Engineer: How does a nanobody grip a surface where exposed leucines and open backbone groups lie among charges of both signs? That is the problem at this site on the PhiH1 repressor-like protein from Halobacteria.

The target sequence is MRLSGDFMVICDERILEYLSENETGTPKQMEDSGLVRFSRSYITQRAKVLLNHGMLRHLGNGVYTLSEEGQQYLDGELDAATLEPKEE

The starting nanobody is EVQLVESGGGLVQPGGSLTLSCAASGFTFSDYDMAWYRQAPGKKRELVAFILGHGRRVYMDSVKGRFTISRDNAKNSVYLQMNSLRAEDTAVYYCAALGDSTNEYSWGQGTLVTVSS

A model of the two together, with the target as the first chain:
């Protein structure tokens, strides 16, 4: 069972699931896949939130991958409520 | 403080092989994601390979099948095995580290790889 944090919304789940299945992705690729059914700009916004909570890594040029914490969340091994936003 | 020291760069002919090494200190190595980036003259620094703390690896498409990233947590080191080298692989290669507390990478000073006849 996934233990979500208060910061999370449904788009975040779709992003994490996409990256679990596809290894990497950009917001454009996620939108174009039909698997993350939100606008590209909204996906971009949510990807940044997930990055700031340590659930993604940014590989450059808008490309993301799951962090260890992001994968653990999907596997039910992490309580995302324990994640704090990173200092910018 | 995070310290990263790359080594192993040099001149190599097309089709050749080279192993880069990065010695890390100043942090709990197994908790950090590690990466190799490269920057060719006049180009942006770009990812080559990324290895998460638990060992999952990510490669740019142009190096898949030719390059292998690895880490040795007992030696606090990350490696890049480069095979089937091409002229377009010529660049300064940087070791990079990413911990949990920021979204900012720590960088080494780089090691030059030149692939030329």
């Amino acid at each position: 069972m996934r233990l979500s944090g208060d910061f999370m919304v449904i788009c975040d789940e779709r992003i994490l699931e996409y990256l679990s299945e596809n290894e990497t992705g950009t917001p454009k690729q996620m939108e174009d896949s039909g698997l993350v059914r939100f606008s590209r700009s909204y996906i971009t916004q949510r990807a940044k939130v997930l990055l700031n909570h340590g659930m993604l890594r940014h590989l450059g040029n808008g490309v993301y991958t799951l962090s260890e914490e992001g994968q653990q969340y999907l596997d039910g091994e992490l309580d995302a409520a324990t994640l704090e936003p990173k200092e910018e | 403080e995070v310290q990263l020291v790359e080594s192993g760069g040099g001149l190599v002919q097309p089709g050749g092989s080279l192993t880069l090494s990065c010695a890390a200190s100043g942090f709990t190595f197994s908790d950090y994601d590690m990466a190799w980036y490269r920057q060719a003259p006049g180009k942006k620094r770009e990812l080559v390979a990324f290895i998460l703390g638990h060992g999952r690896r990510v490669y740019m498409d142009s190096v898949k099948g030719r390059f292998t990233i690895s880490r040795d947590n007992a030696k606090n080191s990350v490696y890049l095995q480069m095979n089937s080298l091409r002229a377009e692989d010529t660049a300064v290669y940087y070791c990079a580290a990413l911990g949990d507390s920021t979204n900012e990478y720590s960088w080494g000073q780089g090691t030059l790889v030149t692939v030329s006849s």

Analyst: It has to cover the greasy parts while finding partners for the polar groups it takes out of water. Every structure and every effect on binding here is a computed prediction, not a measurement. Numbering is sequential along each chain, and each design is made from and compared with the incumbent, the best one so far.

Engineer: What comes of changing the binder's serine 101 to tryptophan, in CDR3?

Analyst: Predicted binding is much weaker. Ser101 only grazes target Lys86 and Glu87, and with tryptophan the complex has no reliable arrangement. A large ring may not fit at this point in the loop.

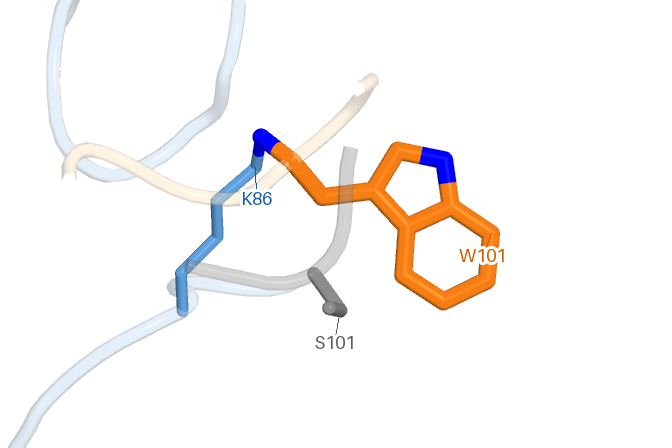
Serine 101 to tryptophan, with the old side chain in gray, the new one in orange and target Lys86 in blue. Dashes in these pictures mark polar contacts in a single prediction; a bond that most other predictions lack is treated as absent in the text.

Engineer: And asparagine 103 to aspartate, in the same loop?

Analyst: The calculation strongly disfavors it. Asn103 rests against target Leu51 and hydrogen-bonds to target Lys86, whereas the aspartate design cannot be placed with confidence. Aspartate keeps the shape but cannot donate a side-chain hydrogen bond, and its charge is probably costly to bury against leucine.

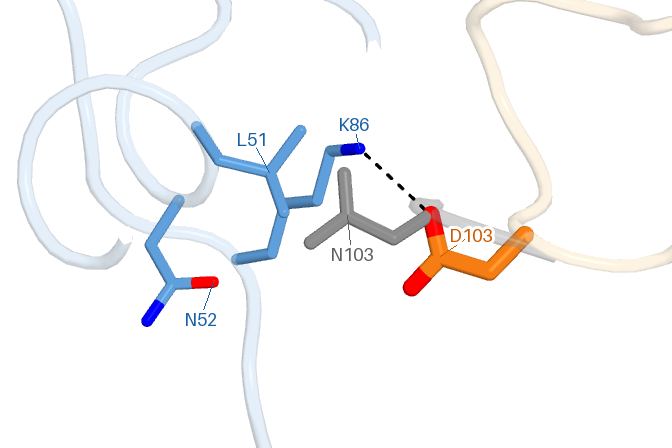
Asparagine 103 to aspartate, beside target Leu51, Asn52 and Lys86.

Engineer: In CDR2, what about leucine 52 to tryptophan?

Analyst: That is expected to hurt. Leu52 lies against target Ser67, and with tryptophan the docking becomes uncertain. The fused rings may need more room than is available.

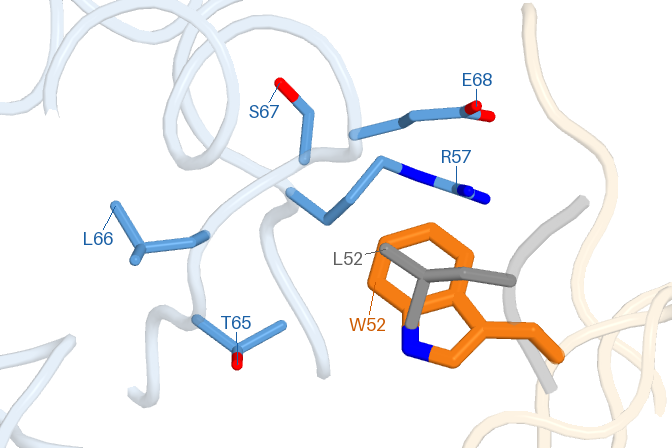
Leucine 52 to tryptophan, with target Arg57 and Thr65 through Glu68.

Engineer: How does leucine 98 to aspartate fare, in CDR3?

Analyst: This design is predicted to bind more weakly. Leu98 just brushes target Arg57. An acid might seem a natural partner for that arginine, but no dependable binding mode emerges, so a nearby opposite charge is apparently not enough.

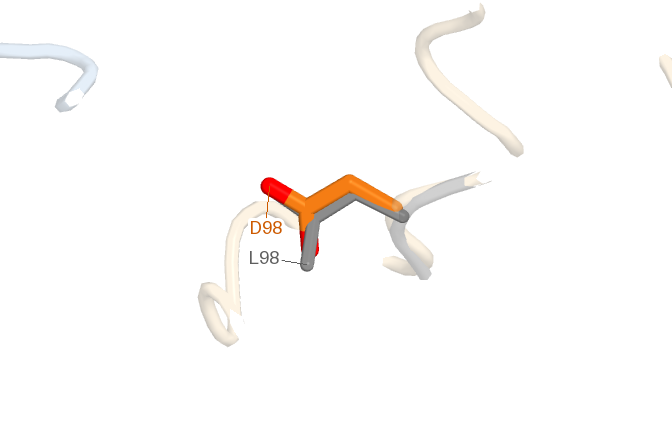
Leucine 98 to aspartate, with the old binder laid onto the new pose.

Engineer: What about the binder's own arginine 57 to threonine, in CDR2?

Analyst: Predicted binding is much stronger, and this design becomes the incumbent. Both residues only skim target Glu23, so the contacts don't explain the gain. Threonine's branched side chain suits extended backbone and might steady this part of the binder, but that is conjecture.

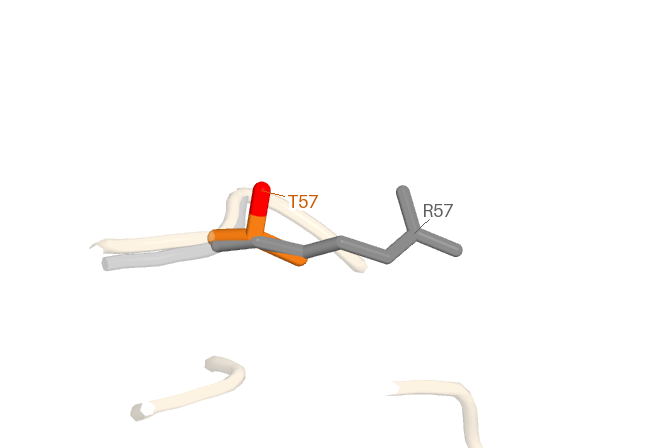
Arginine 57 to threonine on the binder, with no target residue near enough to draw.

Engineer: With Thr57 carried forward, what does threonine 102 to serine do in CDR3?

Analyst: It is predicted to be neutral, so Thr102 stays. Either residue makes a backbone hydrogen bond to target Lys86, which suggests that threonine's extra methyl group matters little.

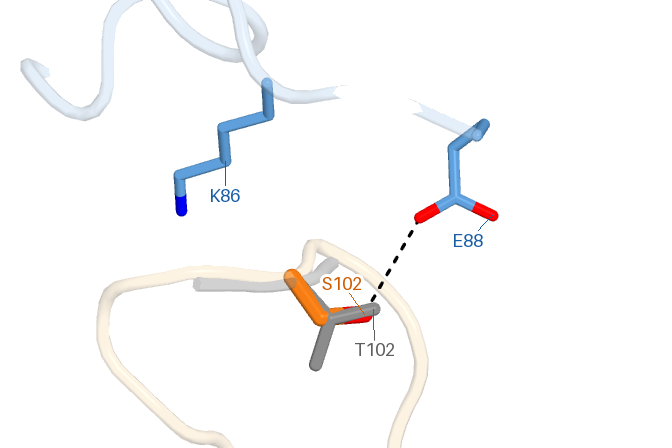
Threonine 102 to serine, near target Lys86 and Glu88.

Engineer: And leucine 98 to aspartate on this incumbent?

Analyst: Here it is predicted to be highly deleterious. Leu98 now packs against target Arg57, and aspartate again leaves the binder's placement unresolved. Arginine offers a hydrocarbon stem and a flat face as well as a charge, and leucine probably makes use of those surfaces.

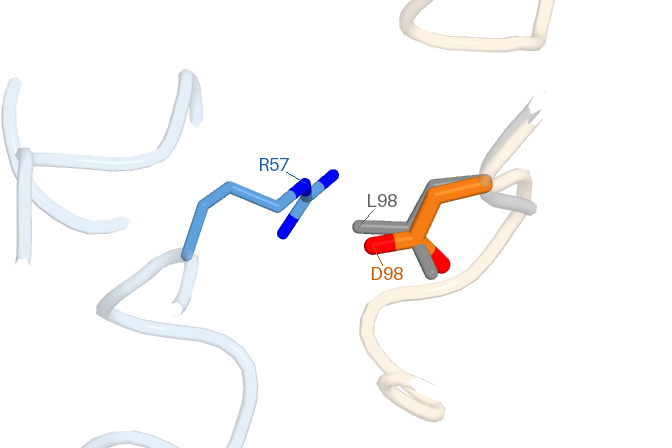
Leucine 98 to aspartate, next to target Arg57.

Engineer: What happens with valine 58 to lysine, in CDR2?

Analyst: The design is predicted to bind far more weakly. Val58 lightly touches target Thr24, Leu59 and Thr65, while the lysine design has no trustworthy pose. A long, charged side chain may be hard to accommodate beside these uncharged residues, though such faint contacts leave the cause open.

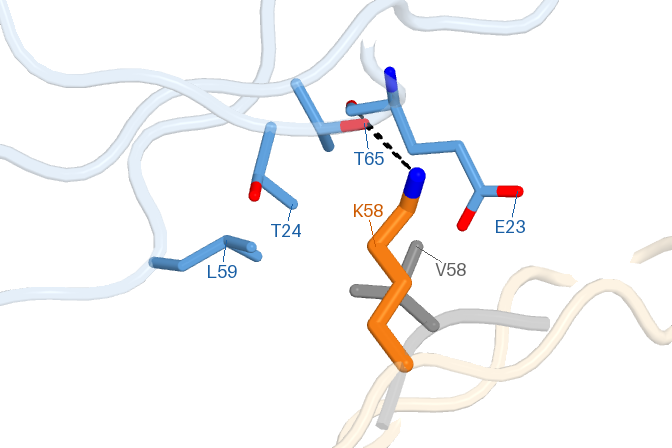
Valine 58 to lysine, among target Glu23, Thr24, Leu59 and Thr65.

Engineer: Also in CDR2, how about histidine 54 to serine?

Analyst: The calculation favors it, making this the new incumbent. His54 simply leans on target Glu68, whereas Ser54 hydrogen-bonds to it through both backbone and side chain. The small hydroxyl plausibly lets the loop settle closer to the carboxylate. Binder Leu52 also gains packing against that glutamate, and binder Gly99 gains a backbone hydrogen bond to target Arg57. One possible cost is that binder Asp33 now sits near the like charge of target Glu68.

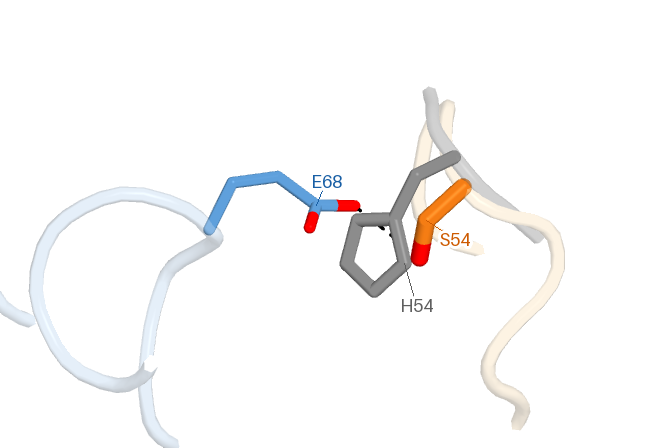
Histidine 54 to serine, facing target Glu68.

Engineer: From there, what does serine 54 to tyrosine give?

Analyst: Much weaker predicted binding. Serine's hydrogen bonds to target Glu68 give way to a complex with no clear geometry. Tyrosine has a hydroxyl too, but at the far end of a ring. Taken with histidine, it suggests that this position suits a small polar residue better than an aromatic one.

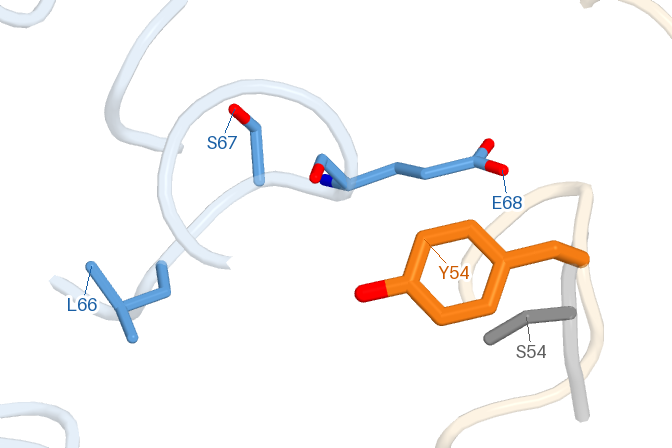
Serine 54 to tyrosine, alongside target Leu66, Ser67 and Glu68.

Engineer: Back in CDR3, what about leucine 98 to alanine?

Analyst: That mutation is expected to hurt considerably. Leucine's packing on target Arg57 disappears, and alanine makes no lasting contact. Further along the loop, binder Thr102 loses its backbone hydrogen bond to target Lys86, and binder Asn103 loses one to the backbone of target Leu51. Binder Asp100 is no longer close to the like charge of target Glu69, but that seems poor compensation. Since alanine and aspartate both fall short, leucine's nonpolar bulk probably helps position CDR3.

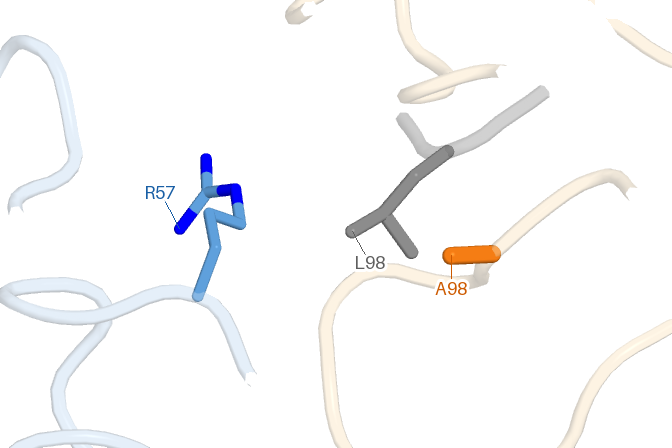
Leucine 98 to alanine, beside target Arg57.

Engineer: In CDR1, what is the effect of aspartate 33 to arginine?

Analyst: It is strongly disfavored by the calculation. Asp33 forms a salt bridge with target Arg57, and reversing its charge leaves no convincing docked structure. Arginine could in principle relieve the repulsion from target Glu68, but it would face another arginine, and the salt bridge appears to matter more.

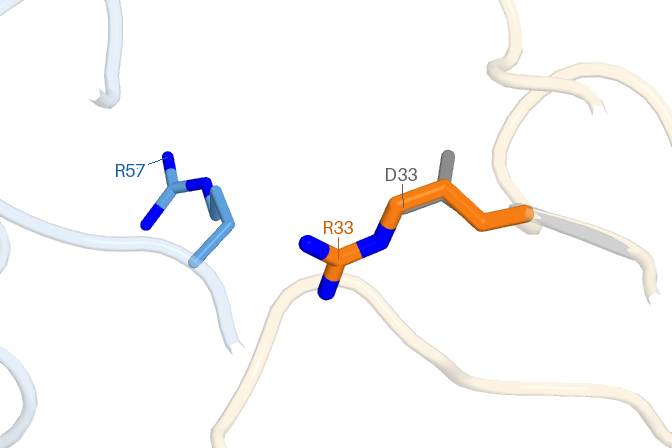
Aspartate 33 to arginine near target Arg57, with the old binder laid onto the new pose.

Engineer: How does leucine 52 to phenylalanine compare, in CDR2?

Analyst: Predicted binding is about the same, and the incumbent keeps leucine. Leu52 contacts target Ser67 and Glu68, while Phe52 lies against target Arg57, Thr65 and Ser67. Binder Leu98 and Gly99 lose their contacts with target Arg57, and binder Asp33 is no longer near target Glu68. The gains and losses seem to cancel.

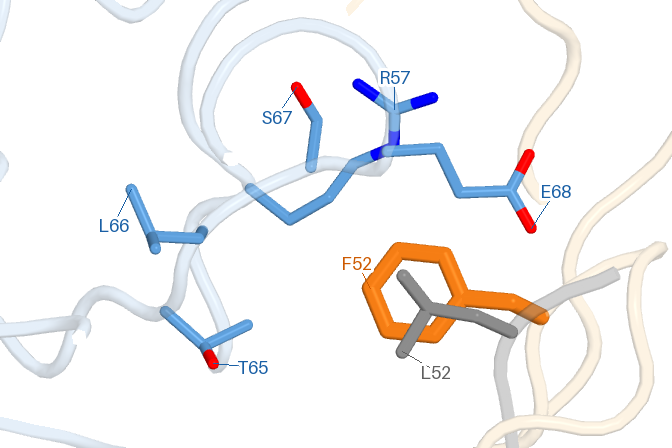
Leucine 52 to phenylalanine, with target Arg57 and Thr65 through Glu68.

Engineer: And glycine 99 to glutamine, in CDR3?

Analyst: It is predicted to be deleterious. The glycine's backbone hydrogen bond to target Arg57 goes, and glutamine finds no steady partner. Binder Asp100 gains packing on that arginine, but binder Leu52 loses its contact with target Glu68, and binder Thr102 its bond to target Lys86. A side chain here may reshape the loop.

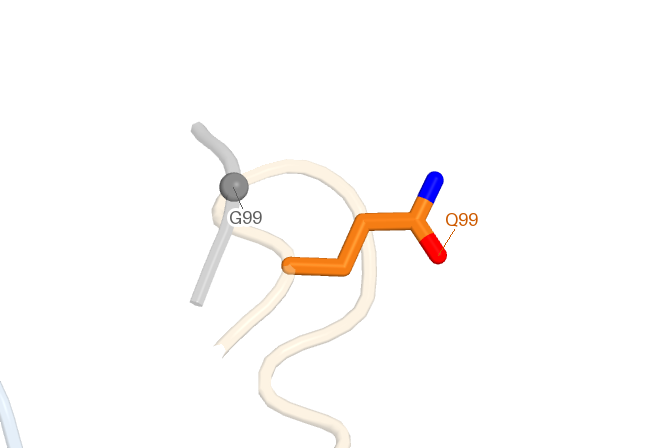
Glycine 99 to glutamine, with no target residue close enough to show.

Engineer: What about glycine 99 to aspartate?

Analyst: Predicted binding is weaker here too. Aspartate loses the bond to target Arg57 and holds no contact of its own. Binder Leu52's packing and binder Ser54's backbone bond, both to target Glu68, also go. Both replacements separate binder Asp33 from that glutamate without net benefit, so the loop probably depends on glycine's small size or backbone freedom.

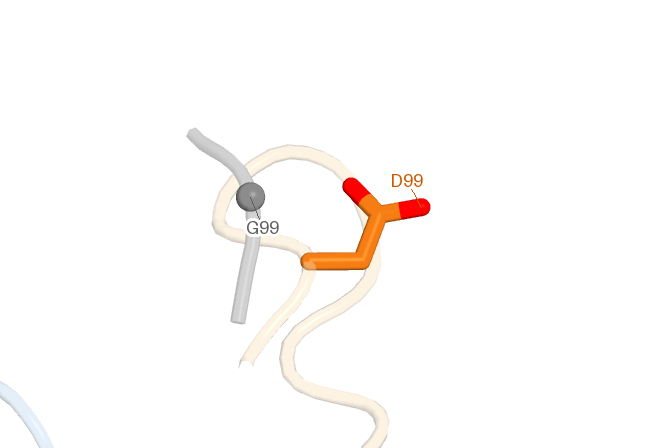
Glycine 99 to aspartate, with no target residue within drawing range.

Engineer: In CDR2, what does glycine 53 to arginine do?

Analyst: This design is predicted to bind more tightly and takes over as the incumbent. Gly53 hardly reaches target Glu68, whereas Arg53 lies along it and forms a salt bridge with target Glu69. That apparently outweighs coming near the positive charge of target Arg57. Binder Leu98 adds a backbone hydrogen bond to that target arginine, and binder Asp33 and Asp100 are no longer close to target Glu68 and Glu69, respectively.

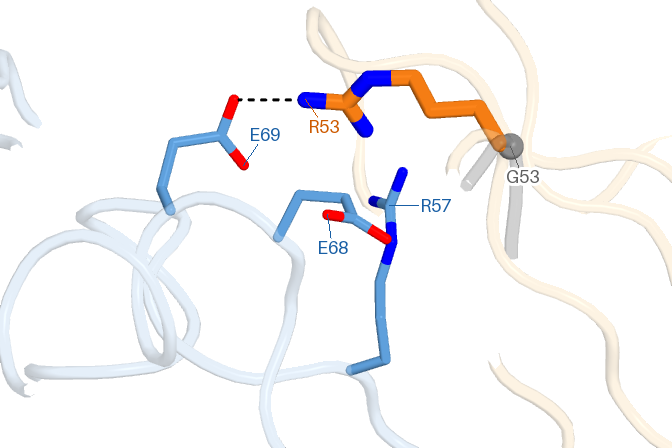
Glycine 53 to arginine, among target Arg57, Glu68 and Glu69.

Engineer: With Arg53 in place, what about threonine 102 to aspartate, in CDR3?

Analyst: It is expected to hurt a great deal. Thr102's backbone hydrogen bond to target Lys86 dwindles to a glancing touch. Binder Leu98 and Gly99 lose their backbone bonds to target Arg57, and binder Asn103 loses its bond to the backbone of target Leu51. Binder Asp100 gains a salt bridge with target Arg57 but also approaches target Glu69. Because serine is tolerated here, the added charge is the likely disturbance.

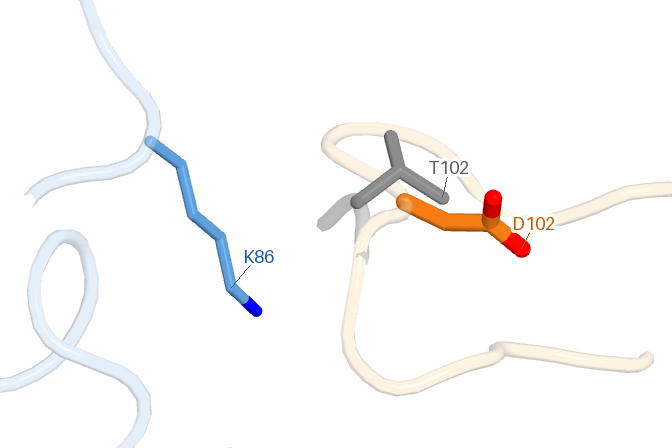
Threonine 102 to aspartate, next to target Lys86.

Engineer: Which design ranks highest overall?

Analyst: The one combining arginine 57 to threonine, histidine 54 to serine and glycine 53 to arginine, all in the binder's CDR2. Its predicted binding is much stronger than the starting nanobody's, and its interface is modelled with confidence.

Its sequence is EVQLVESGGGLVQPGGSLTLSCAASGFTFSDYDMAWYRQAPGKKRELVAFILRSGRTVYMDSVKGRFTISRDNAKNSVYLQMNSLRAEDTAVYYCAALGDSTNEYSWGQGTLVTVSS

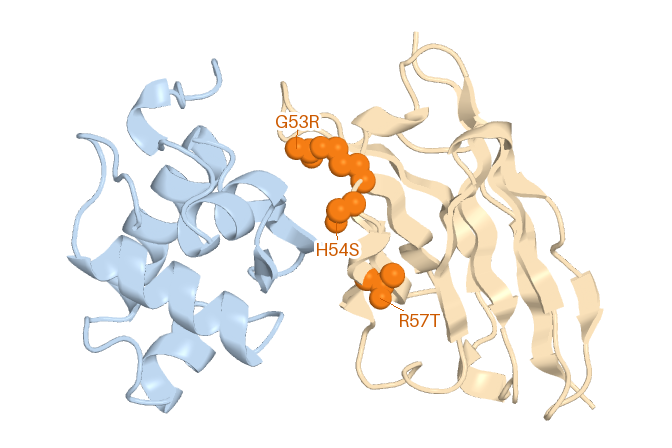
The whole final complex, with the target pale blue, the binder pale orange and the side chains that differ from the start as orange spheres.

Engineer: So what does this target want from a binder?

Analyst: The predictions favor surrounding target Arg57 with an acid at binder position 33, packing from Phe50 and Leu98, and backbone hydrogen bonds from Leu98 and Gly99. For target Glu68 and Glu69, they favor arginine at binder position 53 and a small hydrogen-bonding residue at 54. Leucine or phenylalanine serves at 52, and threonine is preferred to arginine at 57.

Toward target Leu51 and Lys86, they favor a neutral amide at binder position 103 and threonine or serine at 102. In the model, binder Tyr37, Leu47 and Phe50 cover target Leu59, binder Arg56 and Tyr105 bond to the target's backbone, and binder Lys64 pairs with target Glu23, though no mutation tests these.

On the binder, the predictions argue against tryptophan at 52 or 101, aromatic rings at 54, lysine at 58, arginine at 33, and giving up Leu98 or Gly99. They also disfavor aspartate at 98, 99, 102 and 103, even with a positive target residue nearby: along this loop, packing and backbone hydrogen bonds appear to be worth more than an extra opposite charge.